Sequence changes in a nanobody against an anti-sigma factor antagonist

The target is an anti-sigma factor antagonist from Oleidesulfovibrio, and the sequence used may be one domain of the protein. The binder is a nanobody, and both chains are numbered sequentially from their first residue.

Target sequence: MTVWQSSISDNGALILEGEIDYSVAAQVRTALHRHIESSGGAVVLDMEKVSYIDSTGLALLIELRRKLQEQSREIRISAASVRVRQLFELTQIAPIFGLRKDRAD

Starting nanobody sequence: QVKLQESGGGLVQPGGSLRLSCASSVPLSHLNVVGWYRQAPGKQRELVAGILNPRFILYADSVKGRFTISRDDAKNTVFLQMNSLTTEDTAVYYCNALYISKKGLEQYWGQGTQVTVSS

A model of the two together, with the target as the first chain:
């Protein structure tokens, strides 16, 4: 079983850490939905410490975005690990989540 | 090695329709994300539509409502139905597959099929 966790930053961002794959998908989904139910406005995710994400994890993010759009709320990824950035850049979905390119770019 | 082969491109008048097909050399269940990208002359390649599974489909805003992505797992084929075409849709359309593993990301591209919308 993969290891993952979540927490809330000082600025209210939802911090995700570890490996997000099909084996923890239900737990991650519950945490995401609980966060949006307990918060208002735009949702900010910090994924700097997400070491791995598979297509199930990606699907959860897309589902979350769709749900927030139904509530006229936006989602933004404020930071991402090298692995998450590569995935988002290769699929060209980074702009949909507001993920900016690295400074070195 | 995953091989992808597109077909169905061509010349069509504005308002017309085309259906693109992408045949995969492996079962689609072995791939994590499959989709369509396009590149018009002088522009960067952009996402058109992607499918992770039947419930999680993503469209570029410019094609939402006009294009439909689908897949036939028995035929190892992904489709892009393109309706209400405009000259802005003229581009080479590429099939893409992404395999995601802890070792890295593996991306596979087809050779592309030209779609030309011209009056």
């Amino acid at each position: 079983m993969t290891v993952w966790q979540s927490s809330i930053s000082d600025n209210g961002a939802l911090i995700l850490e570890g490996e997000i794959d099909y084996s923890v998908a239900a737990q991650v989904r519950t945490a995401l939905h609980r966060h949006i139910e307990s918060s208002g406005g735009a949702v900010v995710l910090d994924m700097e410490k997400v070491s791995y994400i598979d297509s199930t994890g990606l699907a959860l993010l897309i589902e979350l975005r769709r749900k927030l759009q139904e509530q006229s709320r936006e989602i933004r990824i404020s930071a991402a690990s090298v692995r998450v950035r590569q995935l988002f850049e290769l699929t060209q979905i980074a702009p949909i989540f507001g993920l900016r390119k690295d400074r070195a770019d | 090695q995953v091989k992808l082969q597109e077909s169905g491109g061509g010349l069509v008048q504005p308002g017309g329709s085309l259906r693109l097909s992408c045949a995969s050399s492996v079962p689609l269940s072995h791939l994590n994300v499959v989709g369509w990208y396009r590149q018009a002359p002088g522009k960067q390649r952009e996402l058109v539509a992607g499918i992770l599974n039947p419930r999680f489909i993503l469209y570029a805003d410019s094609v939402k409502g006009r294009f439909t992505i689908s897949r036939d797992d028995a035929k190892n084929t992904v489709f892009l139905q393109m309706n209400s075409l405009t000259t802005e849709d003229t581009a080479v359309y590429y099939c893409n597959a992404l395999y995601i593993s802890k070792k890295g990301l593996e991306q596979y591209w087809g050779q592309g099929t030209q779609v030309t919308v011209s009056s």

The structures and the binding outcomes reported here are all computed, the latter inferred from how well each modelled interface scores, and nothing has been measured.

In terms of binding the target, S101->W presumably makes the binder inferior to the working design, which at this point is the starting nanobody. S101 lies in CDR3, where its backbone hydrogen-bonds to the target's R83. The model cannot place W101 reliably, so no contact can be assigned to it. Tryptophan is far larger than serine, and a likely reason is that this closely packed stretch has little room for it. The starting nanobody is retained.

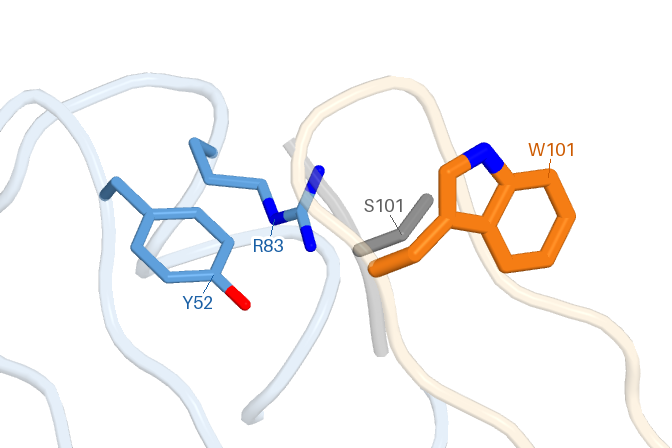
Close-up of S101->W, with the old side chain in gray, the new one in orange and the target's Y52 and R83 in blue. Throughout, dashed lines are the polar contacts of just the one model drawn; the text counts only contacts that most of the models share.

For the Q107->L variant, we'd expect binding to be weaker than the working design's. Q107, near the end of CDR3, rests against the target's L90. Leucine might seem a natural partner for another leucine, but the model gives L107 no dependable position. The result suggests that added greasiness is not enough to replace a polar side chain here. The starting nanobody stays in place.

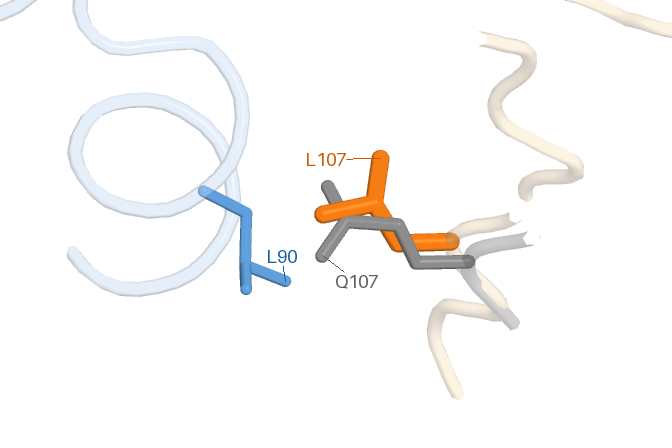
Close-up of Q107->L beside the target's L90.

When L52->V + K102->R is introduced, the complex with the target is predicted to be tighter. In CDR2, L52 packs against the target's S55, L58 and A59; V52 keeps all three and adds I62. In CDR3, K102 forms a salt bridge with the target's E19 and lies against Y52. R102 keeps both contacts and adds a salt bridge to D21, though its backbone hydrogen bond to R83 is lost. Elsewhere, the side chain of Q107 gains a hydrogen bond to the backbone of L90, while the binder's L58 no longer packs on I96. Arginine's positive charge suits the two acids, but the substitutions arrive together and their shares cannot be separated. This pair is carried forward.

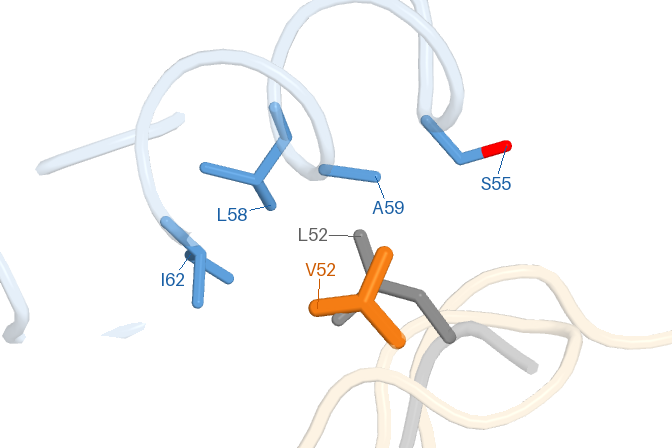
Close-up of L52->V with the target's S55, L58, A59 and I62.

In terms of binding the target, V33->I presumably makes the binder superior to the working design. V33 is a CDR1 residue that only grazes the target's L58. I33 is still at the margin of the interface, but it also reaches L87 and T91. The likely benefit is modest extra greasy surface from a slightly larger side chain. I33 joins the working design.

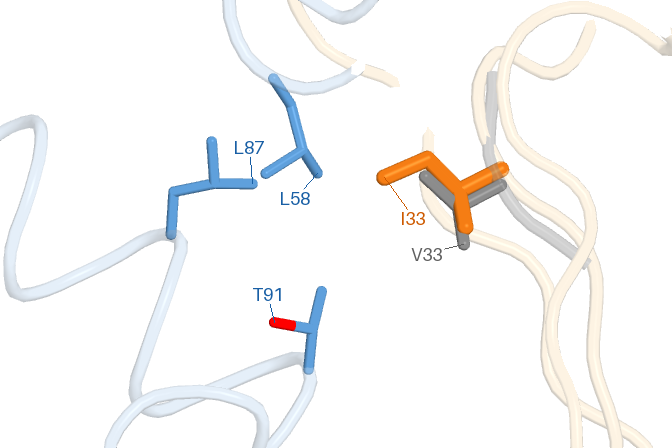
Close-up of V33->I with the target's L58, L87 and T91.

For the F56->L + G104->D variant, we'd expect binding to be weaker than the working design's. F56, in CDR2, packs on the target's A59 and E63, whereas L56 packs on A59 and I62. In CDR3, residue 104 makes only slight contact with R83, as glycine or as aspartate. V52 also loses its contact with I62. One possible reading is that L56 takes over surface V52 had been using, but the pair does not show which substitution is responsible. Neither is kept.

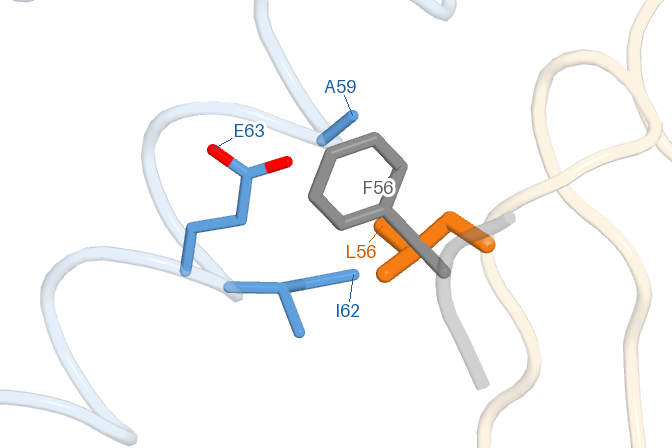
Close-up of F56->L with the target's A59, I62 and E63.

When L58->P is introduced, the complex with the target is predicted to be far weaker. L58 sits in CDR2 and, in the working design, lightly touches the target's R65 and I93. P58 has no lasting contact with the target. The effect spreads: N32 no longer packs on S55, N53 loses a hydrogen bond to S55, and V52 lets go of I62, while I33 gains packing on S55. Proline is smaller and more rigid than leucine, which probably disturbs the loop as well as removing greasy surface. L58 is retained.

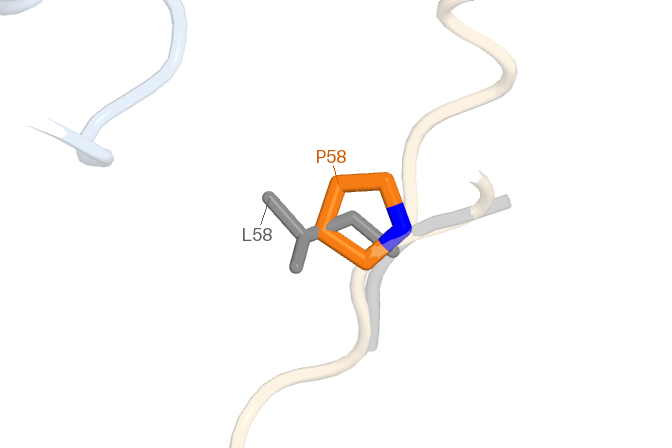
Close-up of L58->P, with the old binder laid onto the new pose and no target residue near enough to be drawn.

In terms of binding the target, Q107->L presumably makes the binder far inferior to the working design, which now carries I33, V52 and R102. In this background the side chain of Q107 both packs on the target's L90 and hydrogen-bonds to its backbone. L107 keeps the packing but loses the hydrogen bond, which a leucine side chain cannot make. N53 also loses its hydrogen bond to S55. The lost polar contact is a plausible cause, and Q107 remains.

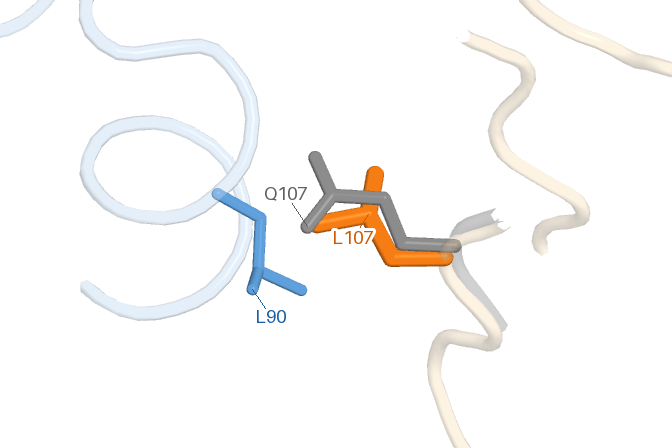
Close-up of Q107->L at the target's L90, in the later background.

For the I100->H variant, we'd expect binding to be far weaker than the working design's. I100 lies in CDR3 and packs on the target's D54 and S55. H100 has no trustworthy position in the model, so its contacts cannot be read. Histidine is more polar than isoleucine and carries a flat ring, and either feature may suit this spot poorly. I100 is kept.

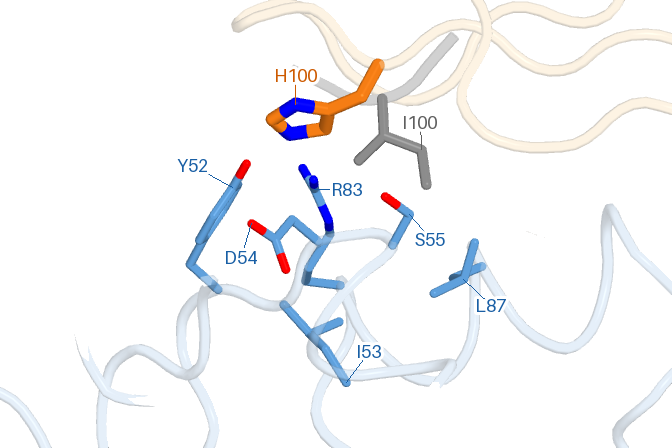
Close-up of I100->H, laid onto the earlier design's pose, with the target's Y52, I53, D54, S55, R83 and L87.

When I100->Y is introduced, the complex with the target is predicted to be far weaker. The same packing on the target's D54 and S55 is at stake, and Y100 cannot be placed with confidence either. Like histidine, tyrosine puts a ring where a compact aliphatic side chain had been. The two results together suggest that the site has trouble accommodating rings. I100 stays.

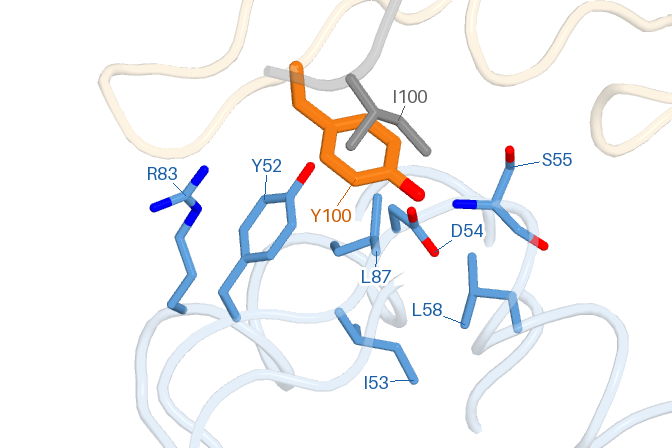
Close-up of I100->Y with the target's Y52, I53, D54, S55, L58, R83 and L87.

In terms of binding the target, F56->I + S101->P presumably makes the binder on par with the working design. In CDR2, packing on the target's A59 and E63 becomes packing on A59 and I62. In CDR3, P101 keeps the backbone hydrogen bond to R83, and the backbone of G104 gains one to the same residue. L58 also gains packing on I93. These apparent gains bring no predicted advantage, and the contacts do not say why. The pair is not carried forward.

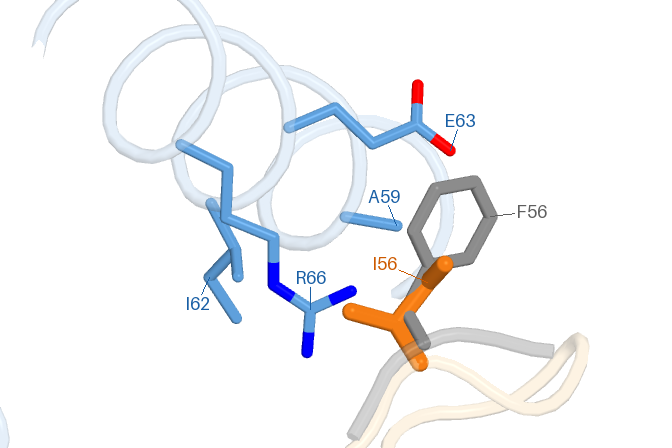
Close-up of F56->I with the target's A59, I62, E63 and R66.

For the L105->V variant, we'd expect binding to be weaker than the working design's. L105, in CDR3, spans the target's R83, Q86, L87 and L90, while V105 packs on L90 alone. D61 gains a salt bridge with R65, and N53 loses its hydrogen bond to S55. Valine's shorter side chain probably covers too little of this surface. L105 is retained.

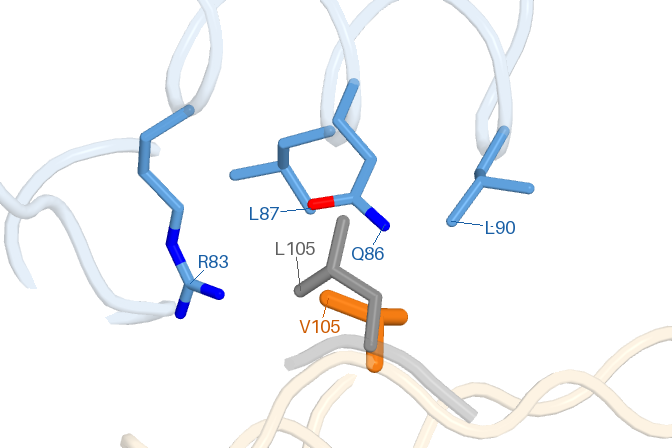
Close-up of L105->V with the target's R83, Q86, L87 and L90.

When N32->F is introduced, the complex with the target is predicted to be weaker. N32, in CDR1, packs on the target's S55, but F32 has no stable contact there. V52 drops S55 and I62, and N53 loses its hydrogen bond to S55. Some packing appears in exchange, from I33 to S55 and L58 and from the binder's L58 to R65. A large, greasy ring is probably a poor match for the small, polar S55. N32 is kept.

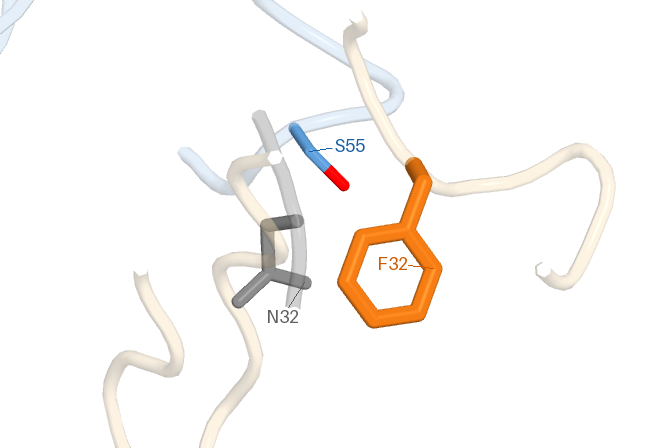
Close-up of N32->F beside the target's S55.

In terms of binding the target, R102->E + L105->Y presumably makes the binder far inferior to the working design. R102 forms salt bridges with the target's E19 and D21 and packs on Y52, and L105 covers R83, Q86, L87 and L90. Neither replacement has a reliable modelled position. E102 would bring negative charge towards two acids, so repulsion is a likely contributor, but the part played by Y105 cannot be separated. Both original residues stay.

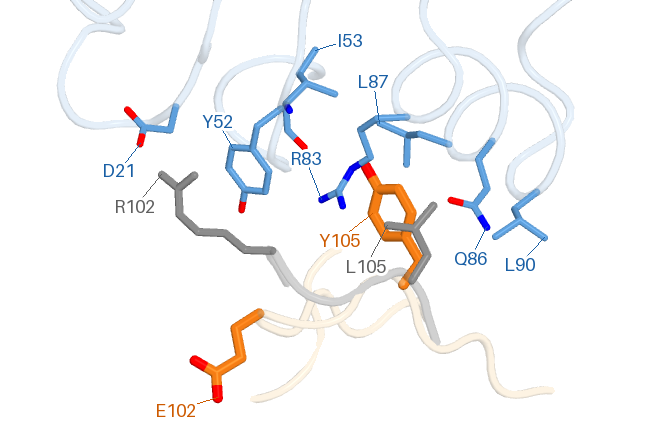
Close-up of R102->E + L105->Y, laid onto the earlier design's pose, with the target's D21, Y52, I53, R83, Q86, L87 and L90.

For the L105->E variant, we'd expect binding to be on par with the working design's. E105 gives up packing on the target's Q86 and L87, keeps L90, and forms a salt bridge with R83. Y37 loses its packing on T91, N53 its hydrogen bond to S55, and S101 its backbone hydrogen bond to R83. The new charge pair may roughly offset the lost contacts. L105 remains in the working design.

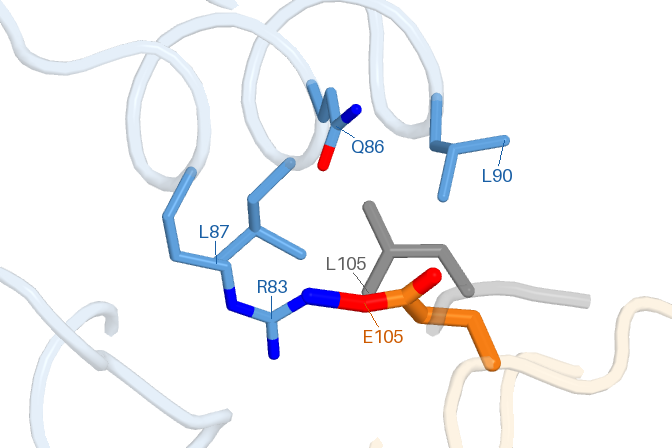
Close-up of L105->E with the target's R83, Q86, L87 and L90.

When F56->T is introduced, the complex with the target is predicted to be tighter. Packing on the target's A59 and E63 gives way to packing on A59 and I62. L58 gains packing on I93, and D61 gains a salt bridge with R65. Leucine and isoleucine, each tried here alongside a second substitution, made the same switch to I62 without a predicted gain, so that contact does not explain the result. Threonine's smaller, more polar side chain may simply suit this position better. T56 is carried forward.

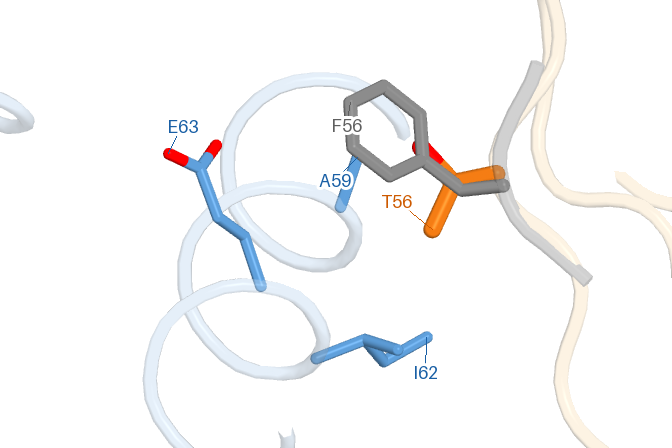
Close-up of F56->T with the target's A59, I62 and E63.

In terms of binding the target, L105->V presumably makes the binder on par with the working design, which now contains T56. V105 again keeps only L90 of the four target residues that L105 covers. Q107 loses its packing on L90 and S101 its backbone hydrogen bond to R83, while N32 gains a hydrogen bond to S55. That gain may help to balance the losses, though the contacts do not settle it. L105 is kept.

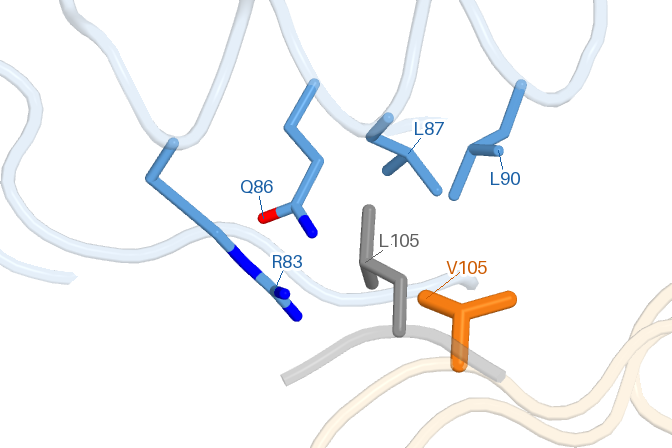
Close-up of L105->V in the T56 background, with the target's R83, Q86, L87 and L90.

For the I57->F variant, we'd expect binding to be on par with the working design's. I57, in CDR2, makes only marginal contact with the target's I62 and R66, and F57 does the same. The salt bridge between D61 and R65 disappears without a predicted penalty. A side chain at the edge of the interface probably has little influence, whatever its size. I57 stays.

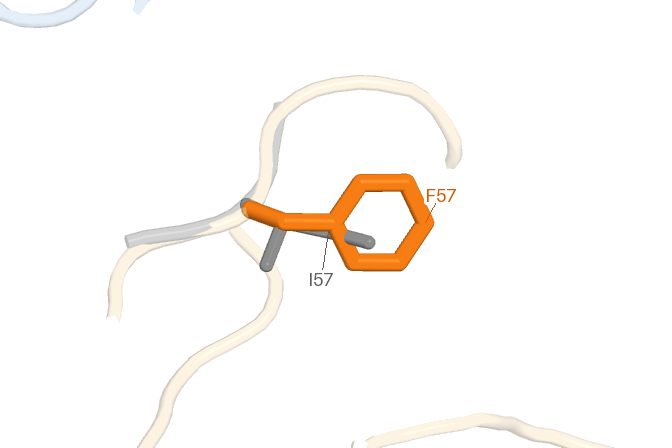
Close-up of I57->F, with no target residue near enough to be drawn.

When R102->V is introduced, the complex with the target is predicted to be far weaker. V102 still packs on the target's Y52, but both salt bridges, to E19 and D21, are gone. N32 gains a hydrogen bond to S55, which evidently does not compensate. Here the substitution stands alone, and loss of the positive charge is the likely cause. R102 is retained.

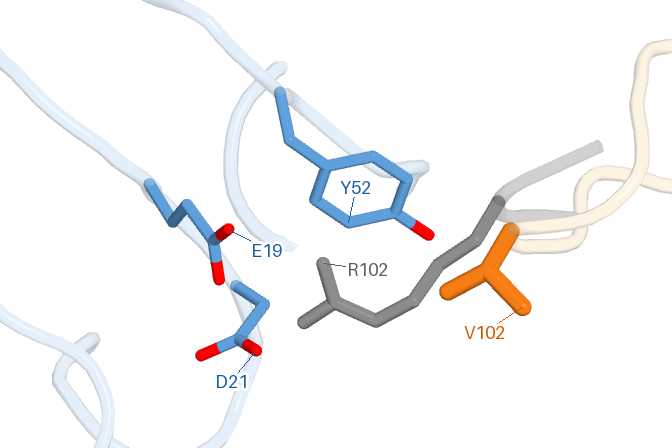
Close-up of R102->V with the target's E19, D21 and Y52.

In terms of binding the target, N32->D + Y99->R presumably makes the binder superior to the working design. N32 in CDR1 had been only grazing the target's S55, while D32 packs on it and hydrogen-bonds to it. In CDR3, neither Y99 nor R99 has a lasting contact with the target. The backbones of R45 and L47 gain hydrogen bonds to Q92, and I100 gains packing on Y52, while Q107 loses its hydrogen bond to the backbone of L90. The small, polar D32 plausibly suits S55, but R99 cannot be ruled out as a contributor. Both substitutions are carried forward.

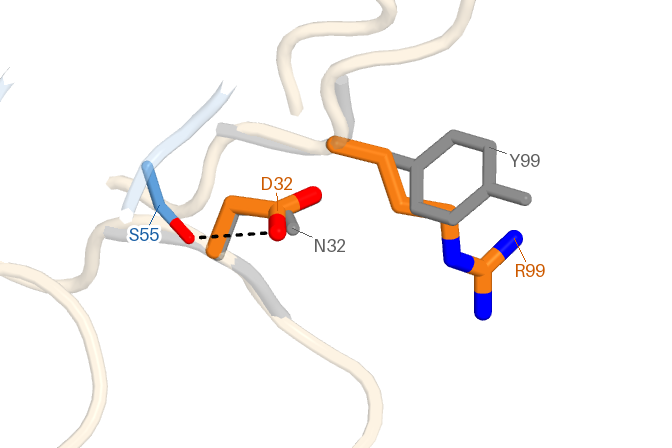
Close-up of N32->D beside the target's S55, from the design that also carries Y99->R.

The best design overall is this last one, which carries N32->D, V33->I, L52->V, F56->T, Y99->R and K102->R. It is predicted to bind far better than the starting nanobody, and its modelled interface is confident.

Final nanobody sequence: QVKLQESGGGLVQPGGSLRLSCASSVPLSHLDIVGWYRQAPGKQRELVAGIVNPRTILYADSVKGRFTISRDDAKNTVFLQMNSLTTEDTAVYYCNALRISRKGLEQYWGQGTQVTVSS

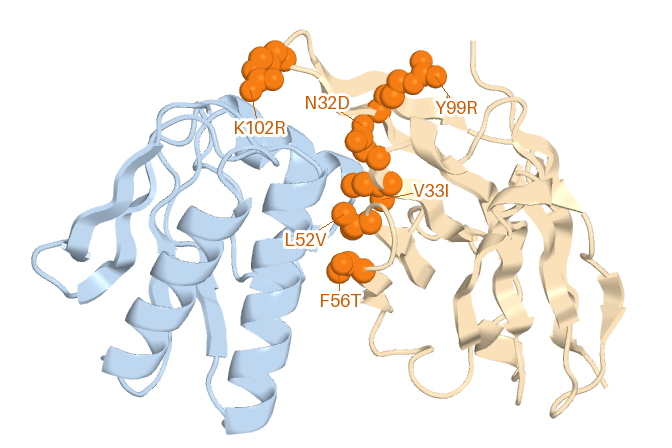
The whole final complex, with the target in pale blue, the binder in pale orange and the side chains that differ from the start as orange spheres.

Taken together, the predictions favor a binder that offers this target a positive charge at one end of CDR3 and compact, mostly aliphatic side chains across the helical surface. Position 102 needs the charge: arginine faces the target's E19 and D21, and valine, which lacks it, is predicted to be far worse. Glutamate there also fares far worse, though only in company with L105->Y. Position 100 favors isoleucine over either ring tried. In CDR2, leucine at 58 is strongly preferred to proline, valine at 52 belongs to a favorable pair, and threonine is the best residue tried at 56. In CDR1, isoleucine at 33 adds a little greasy contact, while position 32 seems to want a small polar residue near S55. Phenylalanine does worse there, and the support for aspartate is tied to Y99->R.

Other positions call for more caution. Glutamine at 107 outperforms leucine in both backgrounds, yet its hydrogen bond to L90 is absent from the final design, so that bond is not essential. Leucine at 105 covers the most surface, but glutamate matches it in one background and valine in another, so the position is tolerant within limits. Position 57 accepts isoleucine or phenylalanine equally. At 101, tryptophan is best avoided, while proline has been tried only alongside F56->I, with no predicted change. The main things to avoid are losing the positive charge at 102, placing rings at 100, putting proline at 58 and assuming that every added contact strengthens binding.